# Designing a minibinder against thioredoxin

The binder covers a surface of loops and short helical stretches around the active site of thioredoxin from Gammaproteobacteria. Here a tryptophan, a methionine and a phenylalanine lie among charged side chains.

Target sequence: MTSPGDPSAHLIDVDLDGFQHEVLDASEVRPVLVDFWADWCAPCHALAPHLGRVVADLDGRIRLAKIEVDEGENMKLAGQYKLRGFPTVILFYRGVELGRFSGARSRREILDWLRIHLPDDLAGLAVS

Starting binder sequence: NREQRRLRRIFRKSRRAIRRVLREWRRLKRRYGATPELRQALNQAATNAFGPVIIYYGEVYDREDRELRRIYEESKREYLRAQREILYN

Co-folded model of the target and the binder:
Amino acid sequence: MTSPGDPSAHLIDVDLDGFQHEVLDASEVRPVLVDFWADWCAPCHALAPHLGRVVADLDGRIRLAKIEVDEGENMKLAGQYKLRGFPTVILFYRGVELGRFSGARSRREILDWLRIHLPDDLAGLAVS
Amino acid sequence: NREQRRLRRIFRKSRRAIRRVLREWRRLKRRYGATPELRQALNQAATNAFGPVIIYYGEVYDREDRELRRIYEESKREYLRAQREILYN
């Protein structure tokens, strides 16, 4: 069991085979942020620590799934979700996409974005 | 086949866009110097220019189609050359 507040406890690497279980099904319990990234994508690397910090500050109330598009068959997910740029972050809750953004963002910008896109009863998560 | 031809067309557009980014990088570097902010901005532009190749390759992804993979890998090599210049020169 991992400790609350540990970013790795709420961050997982997900591939095509795990997407249904680790993203869509998991989003029935709590929101899931999906970070579609690639090793060749320098702005993806700029985004990653900010996403990690946001998820750590929320102490597991939001899950972060990282999908490296250039690994295995993960390219199919990039096609399926019609990603227009990199990085792309998609918010899932109860099996549906609530919103997405592209490009690197700061911790504050991510929190502001979450406040807008989470349902009202969950928007308070984005104030810490 | 049709998907291969379309991916080649997307690759050619991506390559032209990446080359424009490199020209702009060289011009701005000469004028303002190679600041971290400039490197970040121009690398983001190069990444955005490569993105459509990834998107379409993902849409038509077929593990068994070696020609689609070959086009994708050539496109990725073009992007990586530009990234190296922007980030390390």

All structures and effects on binding described here come from computational prediction, not from experiments. Each candidate is made from, and compared with, the parent sequence, meaning the best design so far.

## Around the target's D70 and M75

What does Y72I, in the binder's helix 3, do?

Result: Predicted binding is essentially unchanged, and the parent sequence stays. Y72 hydrogen-bonds to target D70 and rests against D70 and M75, whereas isoleucine makes no lasting contact. The tyrosine's contacts therefore seem dispensable.

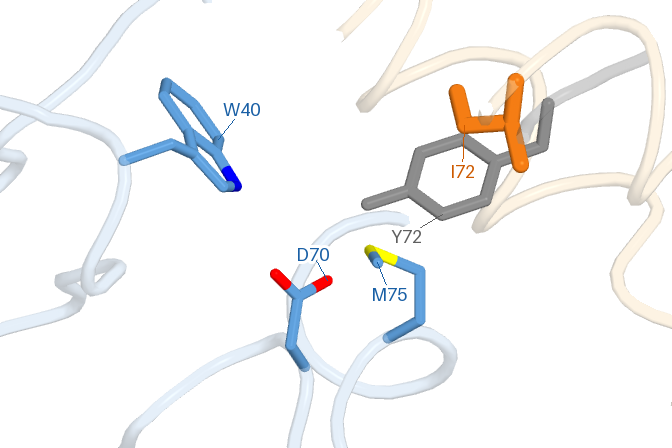
Y72I beside target W40, D70 and M75, with the old side chain gray, the new one orange and target residues blue. These views use one predicted model apiece and draw its polar contacts as dashes; the text follows the consensus of the predictions, so the two can differ.

What happens when Y72F is paired with K76F in the same helix?

Result: The pair is predicted to impair binding severely and is dropped. No reliable bound arrangement emerges. The mutations remove both the hydroxyl and the positive charge that engage target D70, a plausible cause, though their effects are not separated.

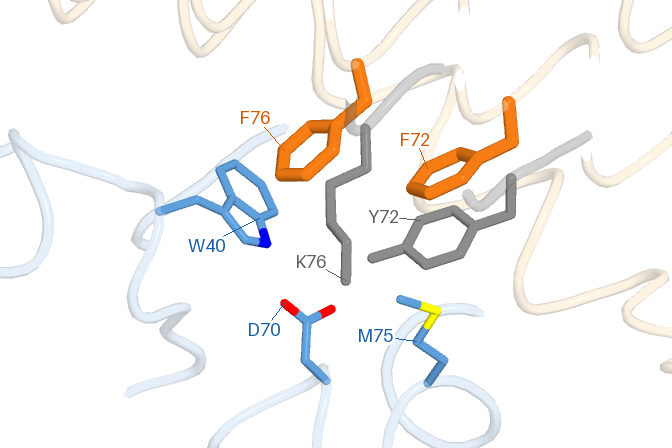
Y72F and K76F with target W40, D70 and M75.

How does Y61F, in the binder's loop after helix 2, fare?

Result: It is predicted to improve binding and enters the parent sequence. Both rings contact target E73, M75 and K76, so the contacts do not explain the gain. The hydroxyl may be costly to bury.

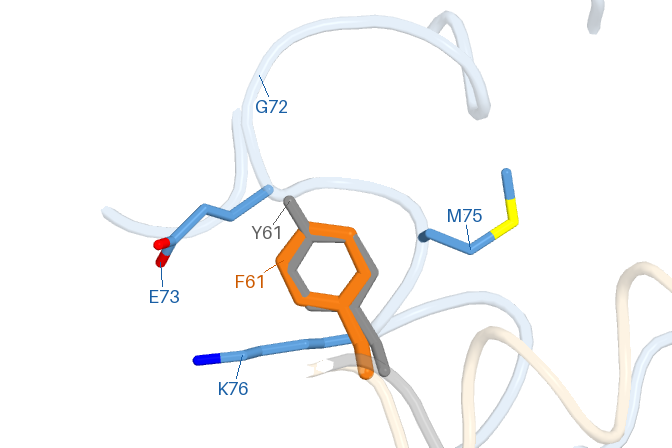
Y61F with target G72, E73, M75 and K76.

What follows from G58L in helix 2 together with the reversal F61Y?

Result: A large impairment of binding is predicted, and neither is kept. Glycine only grazes the target, while leucine presses against its M75 and A78. Binder E59 loses its salt bridge to target K82, and residue 61 leaves target E73. Added bulk may displace the helix, but the reversal also undoes a favorable mutation.

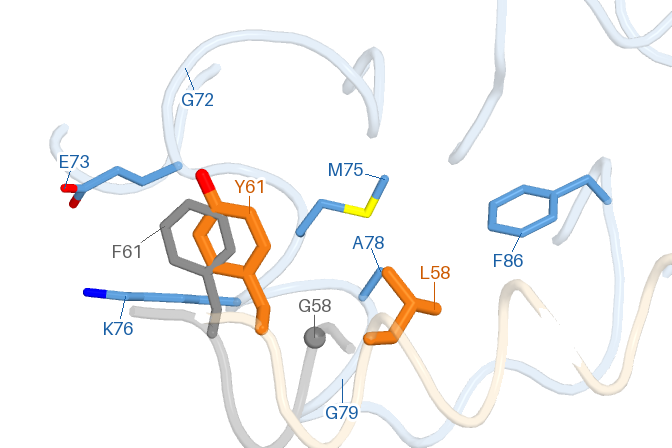
G58L and F61Y with target E73, M75, K76, A78 and G79.

## The target's active site and neighboring helices

What is the effect of N43L in helix 2?

Result: Predicted binding improves, so L43 is carried forward. Asparagine brushes target A42 and P43, and leucine only P43, but binder Q83 now contacts target A42 and hydrogen-bonds to its backbone. The benefit may be indirect, perhaps reflecting leucine's greater preference for helices.

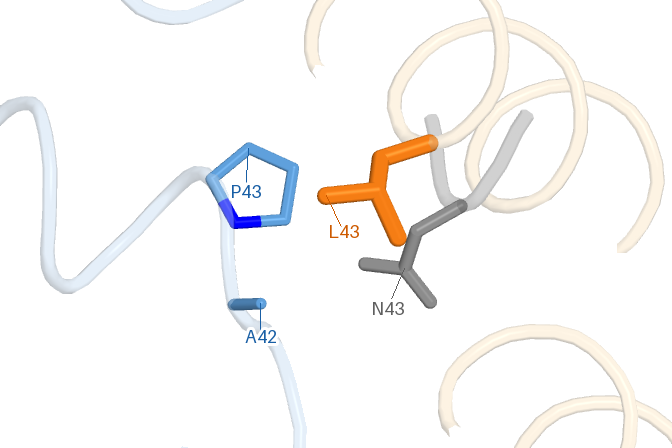
N43L with target A42 and P43.

How does the binder respond to K76E in helix 3?

Result: The mutation is predicted to impair binding greatly, and lysine stays. Binder K76 lies against target W40 and forms a salt bridge with D70, while the glutamate candidate cannot be placed with confidence. Repulsion between two acids is a likely reason.

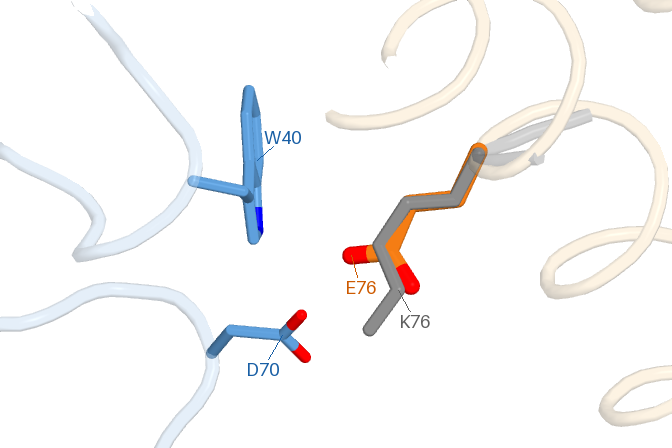
K76E laid onto the parent sequence's pose, with target W40 and D70.

What does F61V do in the binder's loop?

Result: It is predicted to impair binding, so F61 remains. Valine keeps the contact with target K76 but loses E73 and M75, probably because it lacks the ring's reach.

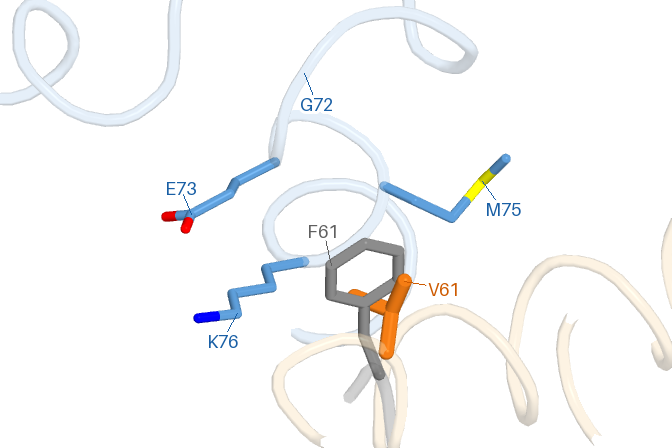
F61V with target G72, E73, M75 and K76.

How does L43F in helix 2 compare with the parent sequence?

Result: Modelled binding is impaired, and leucine is retained. Phenylalanine sits more firmly on target P43, yet binder T47, I54 and Q83 lose contacts with target F86, M75 and the W40 backbone, respectively. The ring may gain its local fit by shifting the rest of the interface.

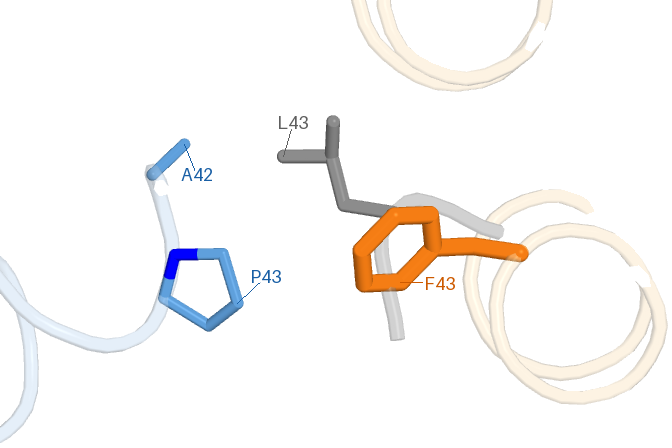
L43F with target A42 and P43.

## Helix 2 against the target's M75 to F86 stretch

What comes of combining N48D and I54L?

Result: Together they are predicted to impair binding and are set aside. Residue 48 stays in marginal contact, while L54 keeps target M75 and F86 and adds W40 and V69. These contacts do not explain the decline, and neither mutation can be blamed alone.

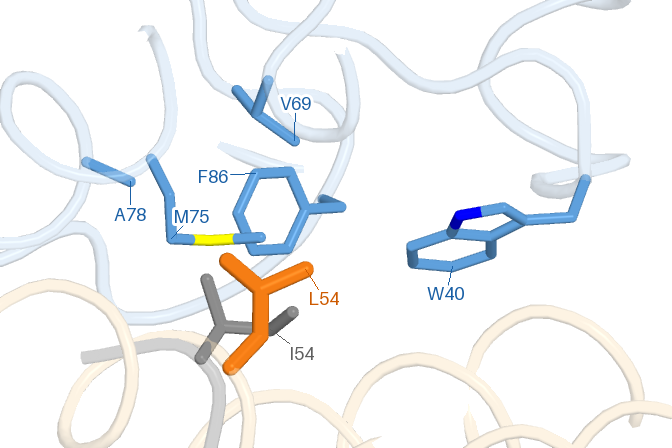
I54L with target W40, V69, M75 and F86.

What happens with G58N?

Result: Predicted binding is sharply impaired, and glycine stays. G58 skims target M75, K76 and G79, but with asparagine no dependable complex is found. As with leucine, the likely problem is too little room for a side chain.

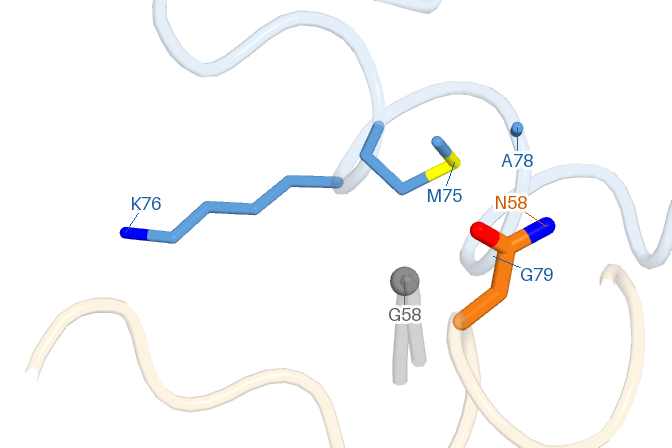
G58N with target M75, K76, A78 and G79.

How does I54V fare?

Result: It is predicted to leave binding about the same and is not adopted. Valine retains target M75 and F86 and adds W40. Binder Q44 gains a hydrogen bond to the target's A104 backbone, while binder I55 loses target K82. The site appears to tolerate a smaller branched side chain.

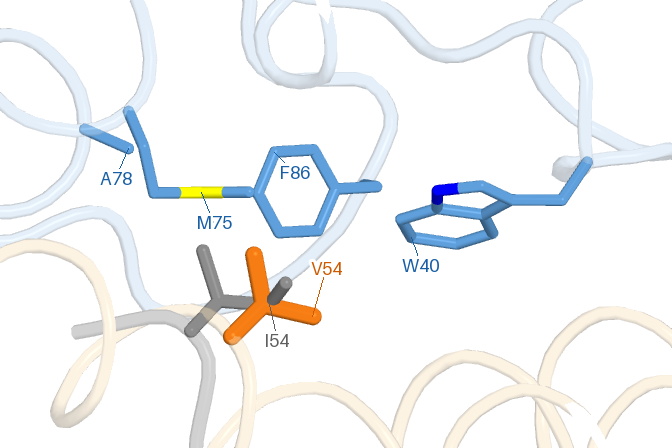
I54V with target W40, M75, A78 and F86.

What do Q40Y and I55T do together?

Result: This candidate is predicted to improve binding and becomes the parent sequence. I55 lies against target K82, L83 and R84; threonine keeps K82 and hydrogen-bonds to the L83 backbone. Residue 40 moves its glancing contact from target A104 to A46, and binder T47 loses target F86. Satisfying an exposed backbone group may help, but the credit belongs to the pair.

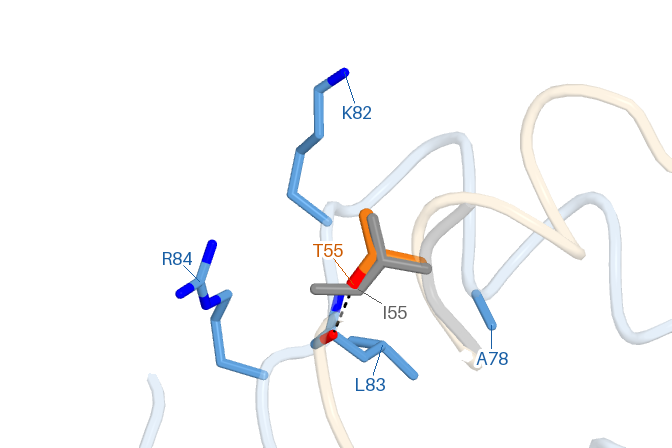
I55T with target A78, K82, L83 and R84.

## Helices 2 and 3 around the target's W40 and F86

What is the outcome of G58Y in helix 2 with K76R in helix 3?

Result: Binding is predicted to be heavily impaired, and both are discarded. Unlike glycine, tyrosine leans on target V69, M75, A78 and F86, but binder F61 loses target E73 and K76. Arginine keeps target W40 without the D70 salt bridge. Crowding, the lost charge pairing or both could be responsible.

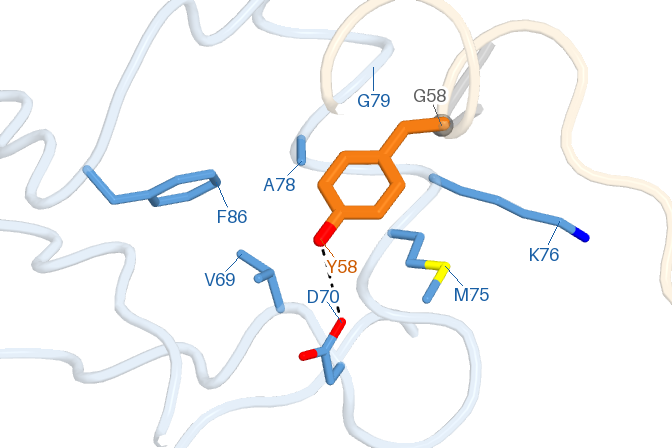
G58Y with target V69, M75, A78 and F86.

What does R69W in helix 3 do?

Result: Predicted binding holds steady, and the parent sequence is kept. Neither side chain touches the target consistently, which probably explains why such different chemistry matters so little.

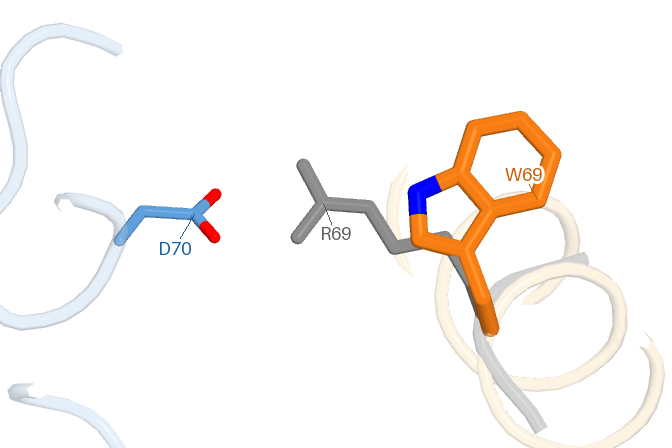
R69W with target D70.

How do Y79L and L80F, neighbors in helix 3, fare?

Result: They are predicted to impair binding strongly and are rejected. Both positions still meet target W40, but binder Q83 loses its packing and hydrogen bond with target A42. Exchanging the places of ring and branched chain may alter how the helix sits.

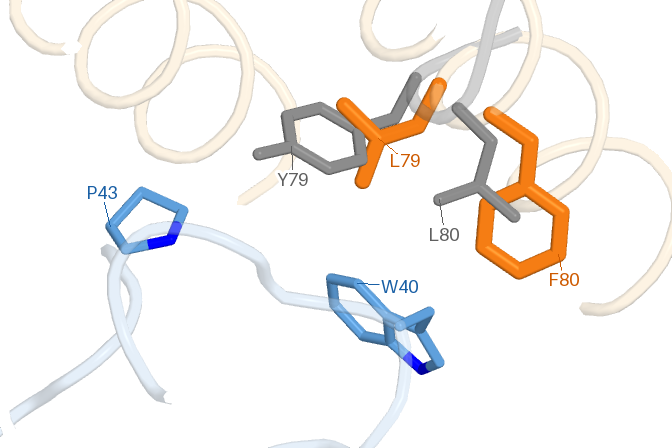
Y79L and L80F with target W40 and P43.

What follows from T47V and G51A in helix 2?

Result: An improvement in binding is predicted, and both are kept. Where the old residues make only faint contact, V47 rests on target F86 and A51 on R84, G85 and F86. Binder Q44 also gains a hydrogen bond to the F86 backbone. The two small nonpolar side chains probably fit this loop more snugly, though neither is tested alone.

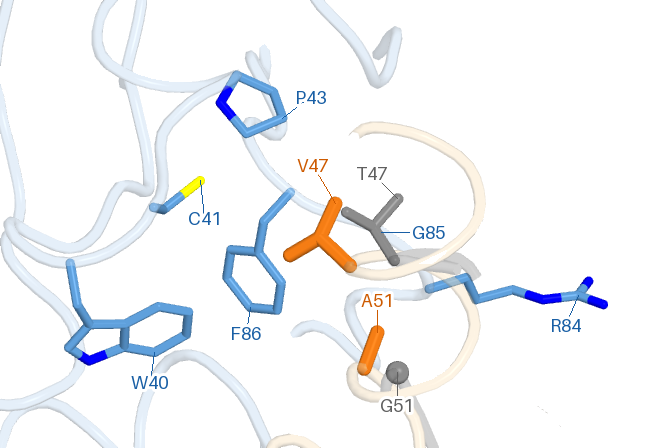
T47V and G51A with target P43, R84, G85 and F86.

## The whole interface

The best design carries Q40Y, N43L, T47V, G51A, I55T and Y61F, which together are predicted to improve binding greatly over the start.

Final binder sequence: NREQRRLRRIFRKSRRAIRRVLREWRRLKRRYGATPELRYALLQAAVNAFAPVITYYGEVFDREDRELRRIYEESKREYLRAQREILYN

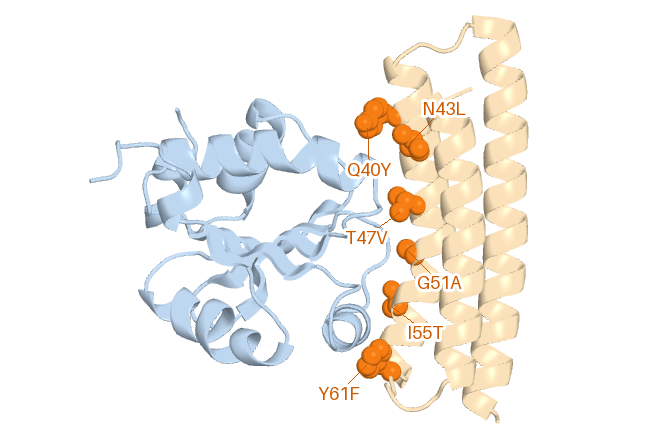
The final complex, with the target pale blue, the binder pale orange and side chains that differ from the start as orange spheres.

The predictions favor a nonpolar center: binder F50, Y79 and L80 against target W40, binder I54, Y57 and F61 against target M75, and binder V47 and A51 against target F86. Phenylalanine is preferred to tyrosine or valine at binder position 61, leucine is preferred at 43, and either isoleucine or valine serves at 54.

Around that center, they favor lysine at binder position 76 to pair with target D70, and polar Q44, T55 and Q83 to hydrogen-bond with the target's backbone. Binder positions 69 and 72 each tolerate a substitution. The predictions argue against enlarging binder G58, placing an acid at 76, or swapping the side-chain shapes at 79 and 80.